The starting design is a 114-residue nanobody (VHH) with no well-defined position on its target, a DUF2262 domain-containing protein from Flavobacteriaceae. All complexes here are computed models, and the binding outcomes are predictions drawn from them, not measurements.

Target sequence: MKITKNNLEKEPKLEGSYKIKLTFNDDTVVFRLSPDGASLSDILALANNVANNFNDYKQSATDAIVEDYFDNYNDNWADEDEGYPQLTKEAFISKLTITAINFTSTDLIDVFFNEDGMFGYHTLIAQSYDGETFKDTTMFG

Starting nanobody: DVQLQESGGGLVQAGGSLRLSCAASGSLSRYVSVGWWRQAPGKEREFVARIMGMEKTTLADSVKGRFTISIDSAENTLALQMNRLKPEDTAVYYCFASNEFPYWGQGTQVTVSS

Backbone model:
């Protein structure tokens, strides 16, 4: 898979930002590239590396989400009466879906997860500050 | 769409302090990420600091221990407190707020004289 300037769609609401929708097996993911104009080619290299190694990046981002939120779900959000039973780790993972990946520098990657309502329809985000490992997470919503 | 306006830039001696402010036309709590980037003449924009989910603060290594980022929810403003400024901190500083894509302010100039 090769992402080039010519493949990118400009974001009409935001000058200097670009997007492309990619499919990885069953995952449809929007890549958003929001560089300063001087750094688009550098961010393209990072985006291509993520696309060509998507399964590894997906696994790493998912591991970060599991580490921070799996126990929290079972301890604080699970509610059998509301249709949110306690889950195994594997079942928890199966409810996570990557929807978008944002690239804003050569090292900064944000991976956005839909969580199927486990946290009241919040967005879970795995964050990388080195372009390779995900060591931080955020819940937004 | 949100409109962002930076203020508080200026000229300061090395070792001094400045506080930048960013006023937003809509609630900052609606954005996944709010923060600051900067651009020195002839250089690419570089990350300075951000707050994710109104809670998680990250600063670039070059400013850790010297800069602090915060949100004033009552005033709906994002602030960057810059202490022990160095000539290398001279740049135009840009506020941003981001969900699917970032919205940028027009920038405020910070000049640190030696």

Residues are numbered sequentially along each chain, not by an antibody scheme.

## Candidate 1

Thr58Leu + Pro102Ile puts branched hydrophobic side chains into the binder's CDR2 and CDR3 loops, where neither original residue has a reliable partner. The candidate ranks worse than the start. Its placement is also uncertain, so contacts cannot explain the result, and both mutations are dropped.

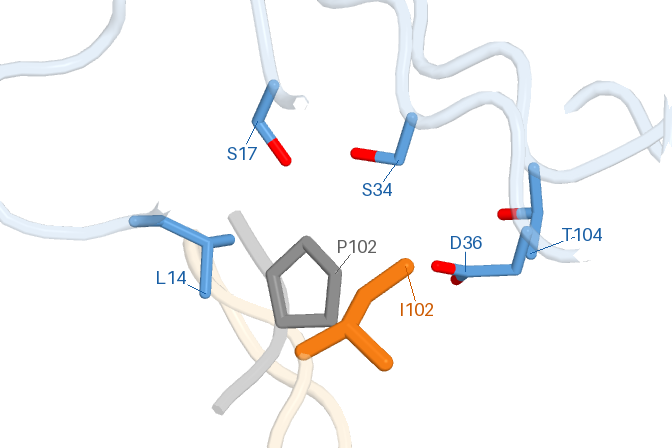
Pro102Ile is shown with the old side chain in gray, the new one in orange, and target residues, including Leu14, Ser34 and Asp36, in blue. Each close-up shows one of several predicted models, with close polar atoms joined by dashes; the text goes by what most predictions agree on, which may be fewer bonds.

## Candidate 2

Tyr31Val + Arg50Lys removes an aromatic ring from CDR1 and swaps one positive side chain for another in CDR2, at positions with no established contacts. Predicted affinity decreases. No clear binding mode emerges, and the loss cannot be assigned to either mutation.

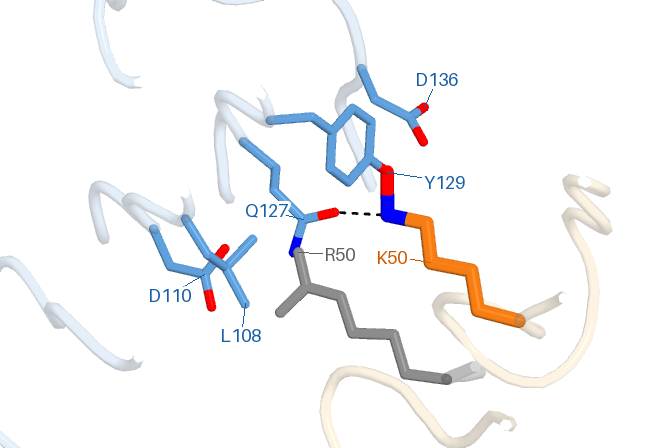
Arg50Lys is shown with target Leu108, Asp110 and Tyr129.

## Candidate 3

Tyr31Arg replaces the CDR1 tyrosine, whose partners are undefined, with a long, positively charged side chain. This candidate is predicted to bind worse than the start. With its position unresolved, there is no structural explanation.

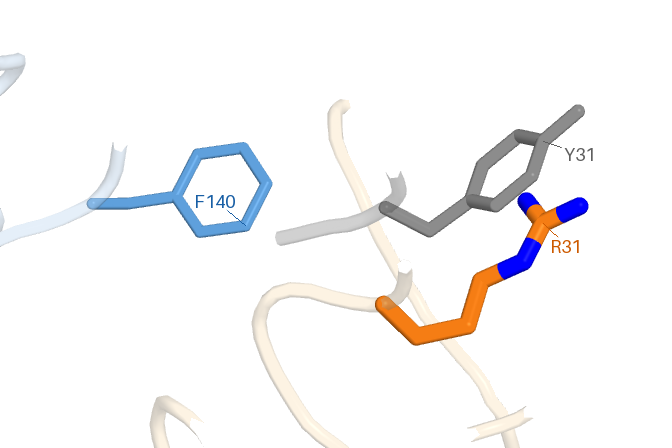
Tyr31Arg is shown with target Phe140.

## Candidate 4

Lys56Asp + Pro102Ala reverses a charge in CDR2 and frees the CDR3 backbone from a proline ring. Neither old residue has dependable contacts. Predicted affinity is lower, and the complex remains too uncertain to say why.

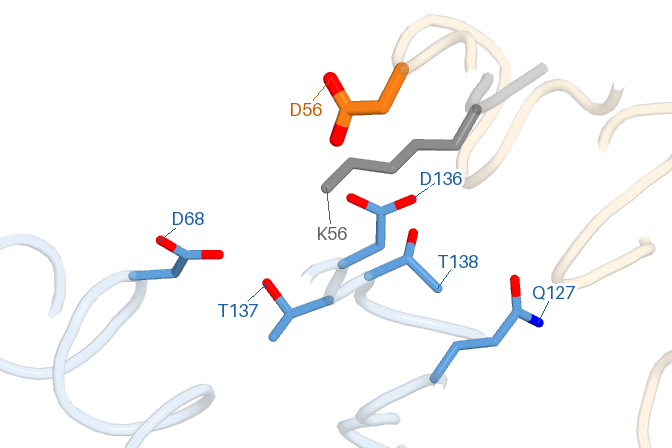
Lys56Asp appears with target Asp136, Thr137 and Thr138.

## Candidate 5

Tyr31His + Met52Phe puts a smaller, polar ring in CDR1 and a rigid aromatic group in CDR2, again at positions without known partners. The pair ranks worse and yields no trustworthy contacts to interpret. The start is still the running best.

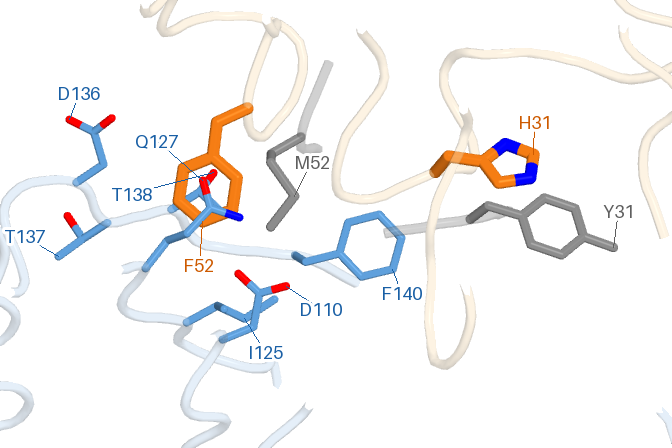
Met52Phe and Tyr31His appear with target Ile125, Gln127, Thr138 and Phe140.

## Candidate 6

Lys56Asn + Glu100Asp trades a CDR2 lysine for a short, neutral amide and shortens a CDR3 acid by one carbon. Neither old residue can be placed reliably against the target. Predicted affinity increases, and this candidate becomes the running best.

The nanobody now adopts a defined position. Its Asn56 hydrogen-bonds to target Asp136 and Thr138 and to the backbone of Thr137. Binder Asp100 lies against target Arg32 in a salt bridge, while its backbone hydrogen-bonds to target Asn102. Shorter side chains may make these polar contacts at less cost in flexibility, though neither mutation is tested alone. Both are carried forward.

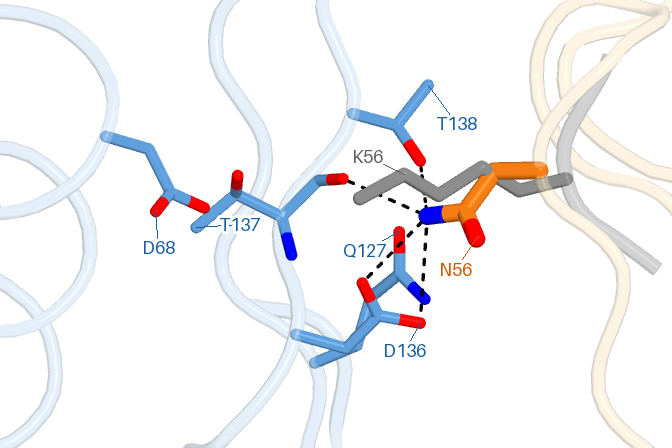
Lys56Asn is shown with target Asp136, Thr137 and Thr138.

## Candidate 7

Tyr31Lys puts a flexible, positive side chain in place of a ring that just grazes target Phe140. The candidate is predicted to bind far worse than the running best. It loses its defined placement, a larger effect than such a slight contact explains.

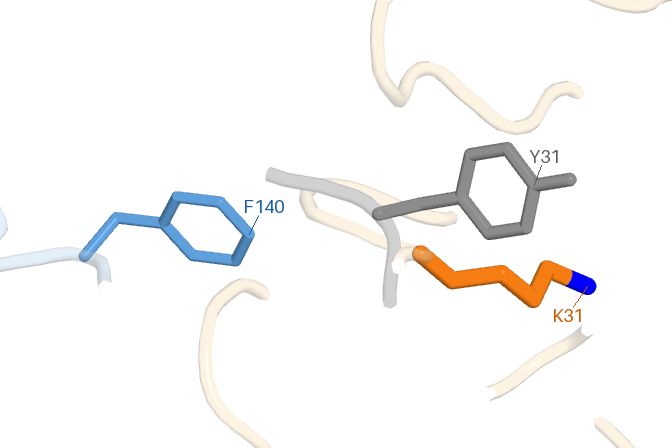
Tyr31Lys is shown with target Phe140, with the variant laid onto the earlier design's pose.

## Candidate 8

Tyr31Asn replaces the same ring, at the edge of target Phe140, with a small neutral amide. Predicted affinity decreases sharply, and the binding mode again becomes unclear. Since charged and neutral replacements both fare poorly, the tyrosine may help shape CDR1. It stays in the running best.

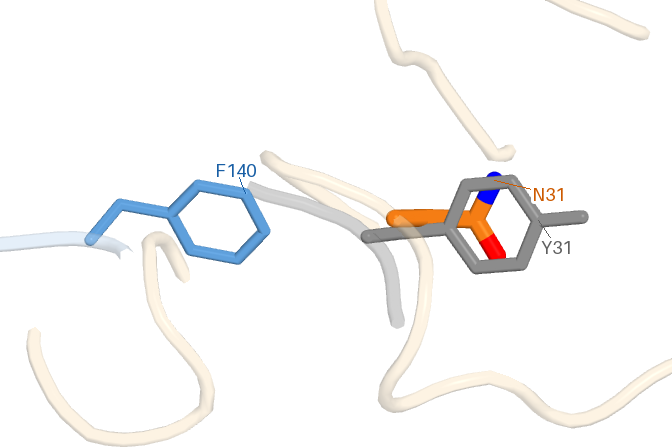
Tyr31Asn is shown with target Phe140.

## Candidate 9

Arg30Met removes a positive charge from CDR1 while keeping a long side chain. The arginine only brushes target Phe140. The candidate ranks better, and Met30 joins the running best.

Methionine touches that same target residue just as lightly, so the contacts do not account for the gain. One possibility is that an uncharged side chain is easier to accommodate beside an aromatic surface.

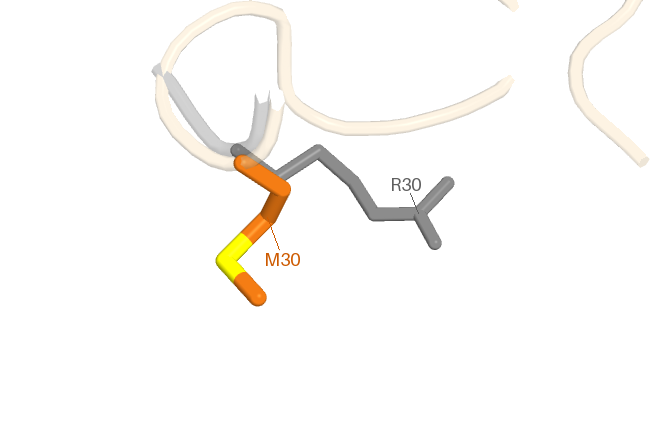
Arg30Met is shown with no target residue close enough to be drawn.

## Candidate 10

Thr58Ile + Tyr103Phe removes a hydroxyl at each position. Binder Thr58 rests against target Tyr129 and hydrogen-bonds to it, while binder Tyr103 contacts target Leu14. Predicted affinity is much lower, and the pair is dropped.

The nanobody no longer settles in a clear position. Isoleucine's side chain cannot form a hydrogen bond, which is a plausible cause, but the CDR3 mutation may also contribute.

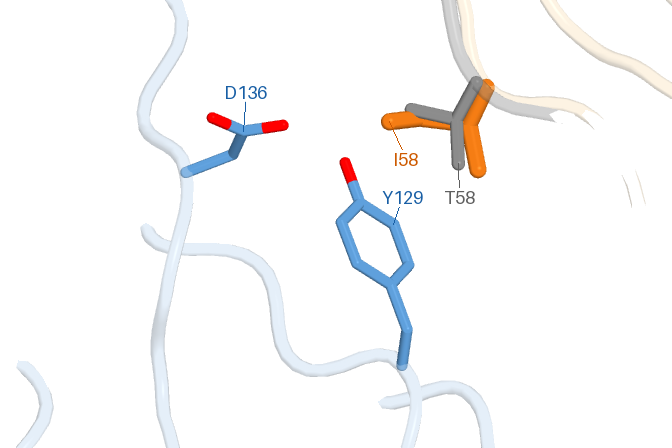
Thr58Ile appears with target Tyr129 and Asp136.

## Candidate 11

Tyr103Asn exchanges the aromatic residue lying against target Leu14 for a short polar one. It ranks far worse than the running best.

Binder Asn103 finds no consistent partner, and contacts disappear elsewhere too: binder Trp37, Phe47 and Arg50 lose their packing against target Thr104, Tyr129 and Leu108, respectively. This suggests that the tyrosine helps hold the whole nanobody in an orientation that lets its framework and CDR2 engage.

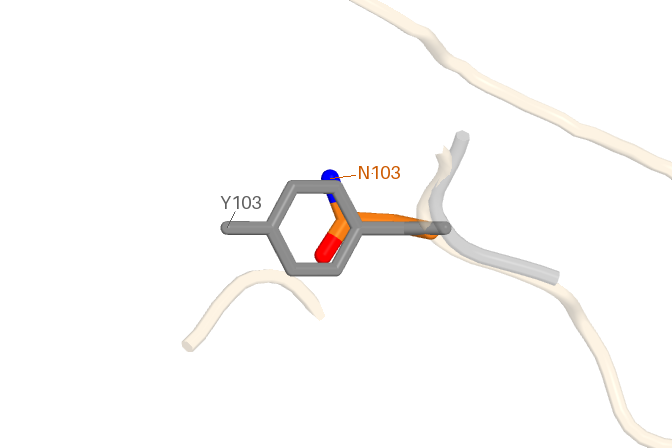
Tyr103Asn is shown with the old binder laid onto the new pose and no target residue near enough to be drawn.

## Candidate 12

Gly53Ala + Thr58Leu makes two CDR2 positions more hydrophobic. The glycine lightly touches target Thr138 and Phe140, and the threonine sits against target Tyr129 with a hydrogen bond. The candidate is predicted to bind much worse and is set aside.

Its placement is unresolved. The added methyl could crowd the loop, or leucine could be a poor substitute for a small hydrogen-bonding residue. This pair alone cannot separate the two.

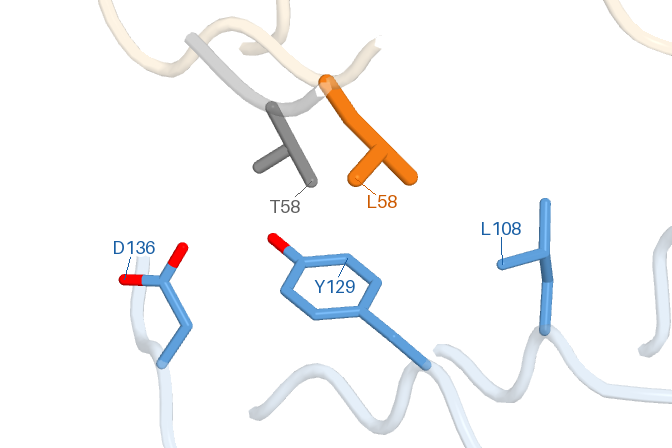
Thr58Leu appears with target Leu108, Tyr129 and Asp136.

## Candidate 13

Gly53Ala + Thr57Ala adds a methyl to the glycine that skims target Thr138 and Phe140, and trims a threonine with no lasting target contact. Predicted affinity is higher, and both mutations enter the running best.

Binder Ala53 now nestles against target Phe140, while binder Ala57 still has no steady partner. Binder Asn99 gains a backbone hydrogen bond to target Asn102, although binder Asn56 loses its bonds to target Asp136 and the Thr137 backbone. Closer packing against the aromatic ring is a likely benefit, but neither mutation is isolated. Alanine's acceptance here also points to Thr58Leu as the likelier problem in candidate 12.

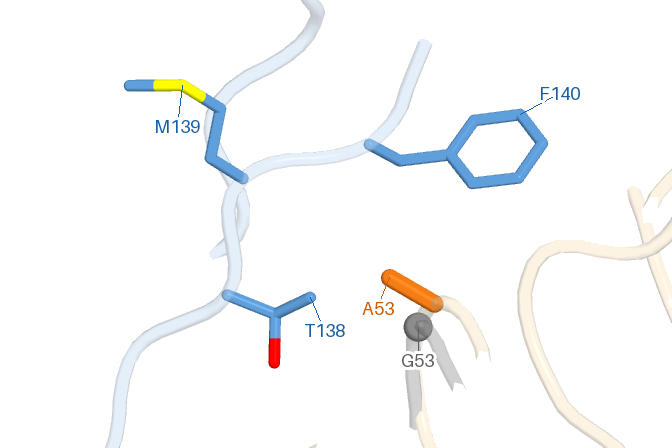
Gly53Ala is shown with target Thr138, Met139 and Phe140.

## Candidate 14

Asp100Ser + Pro102Tyr removes a charge and adds a bulky ring in CDR3. The aspartate forms the salt bridge with target Arg32 and a backbone hydrogen bond to target Asn102, and the proline rests on target Ser34. Predicted affinity decreases greatly, so neither mutation is kept.

No dependable binding mode remains. Losing the charge pair, losing proline's constraint on the loop, or both could be responsible.

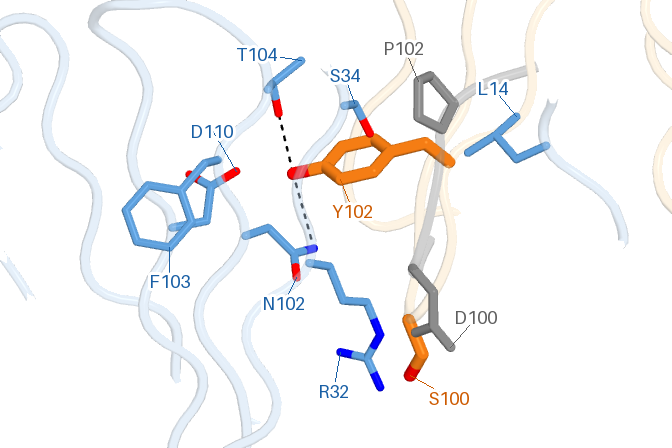
Asp100Ser and Pro102Tyr appear with target Leu14, Arg32, Ser34 and Asn102.

## Candidate 15

Phe101Ser puts a small polar side chain in place of a CDR3 ring that sits among target Glu11, Leu14, Ser17, Tyr18 and Arg32. The candidate ranks far worse, leaving the running best unchanged.

Serine retains only the contact with target Leu14, and binder Trp37 loses its contact with target Ser105. Phenylalanine probably fills a space that serine is too small to span, covering the nonpolar parts of the surrounding side chains.

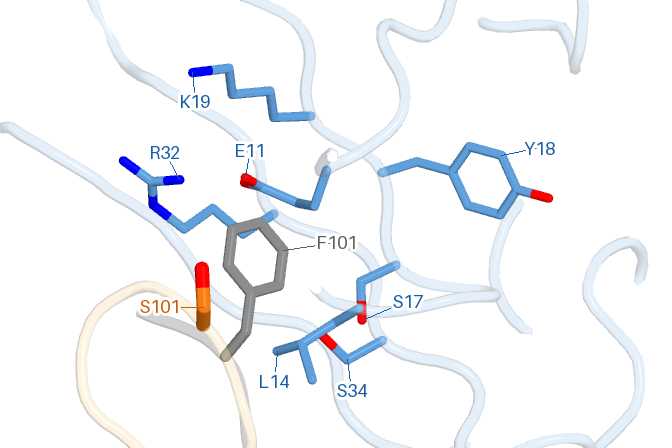
Phe101Ser is shown with target Glu11, Leu14, Ser17, Tyr18 and Arg32.

## The resulting design

The overall best is candidate 13, carrying Arg30Met + Gly53Ala + Lys56Asn + Thr57Ala + Glu100Asp. It is predicted to bind far better than the start, with moderate confidence in the modeled interface.

Final sequence: DVQLQESGGGLVQAGGSLRLSCAASGSLSMYVSVGWWRQAPGKEREFVARIMAMENATLADSVKGRFTISIDSAENTLALQMNRLKPEDTAVYYCFASNDFPYWGQGTQVTVSS

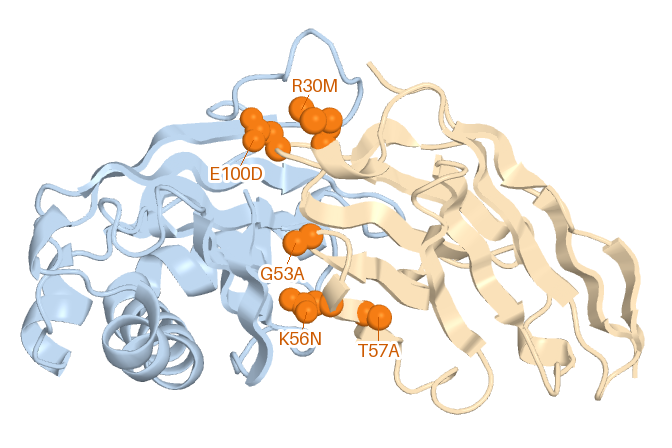
The whole final complex is shown with the target in pale blue, the binder in pale orange, and side chains that differ from the start as orange spheres.

## What this target wants from a binder

In CDR3, the predictions favor a short acid followed by ring-shaped side chains. Binder Asp100 pairs with target Arg32, binder Phe101 fills the site around target Leu14 and Tyr18, and binder Pro102 and Tyr103 meet target Ser34 and Leu14, respectively. The evidence is clearest for the two aromatic residues, each tested by a single mutation.

In CDR2, they favor compact side chains: binder Ala53 against target Phe140, with binder Asn56 and Thr58 hydrogen-bonding to target Thr138 and Tyr129, respectively. Binder Arg50 adds a salt bridge to target Asp110, and binder Met52 covers target Ile125, Gln127 and Thr138. These preferences are less certain because they come from paired mutations.

In CDR1, the predictions favor methionine over arginine at position 30 and tyrosine at 31, despite their marginal contacts. Binder Val32, never varied, lies against target Phe112 and Phe140. The untested framework also carries part of the interface, with binder Trp37 on target Thr104 and Ser105, binder Phe47 on target Leu108 and Tyr129, and binder Trp104 hydrogen-bonded to target Asp36.

The predictions argue against replacing binder Tyr31 or shrinking Phe101 or Tyr103 to small polar residues. More tentatively, they disfavor a purely hydrophobic side chain at binder position 58 and the loss of the acid at 100 or the proline at 102.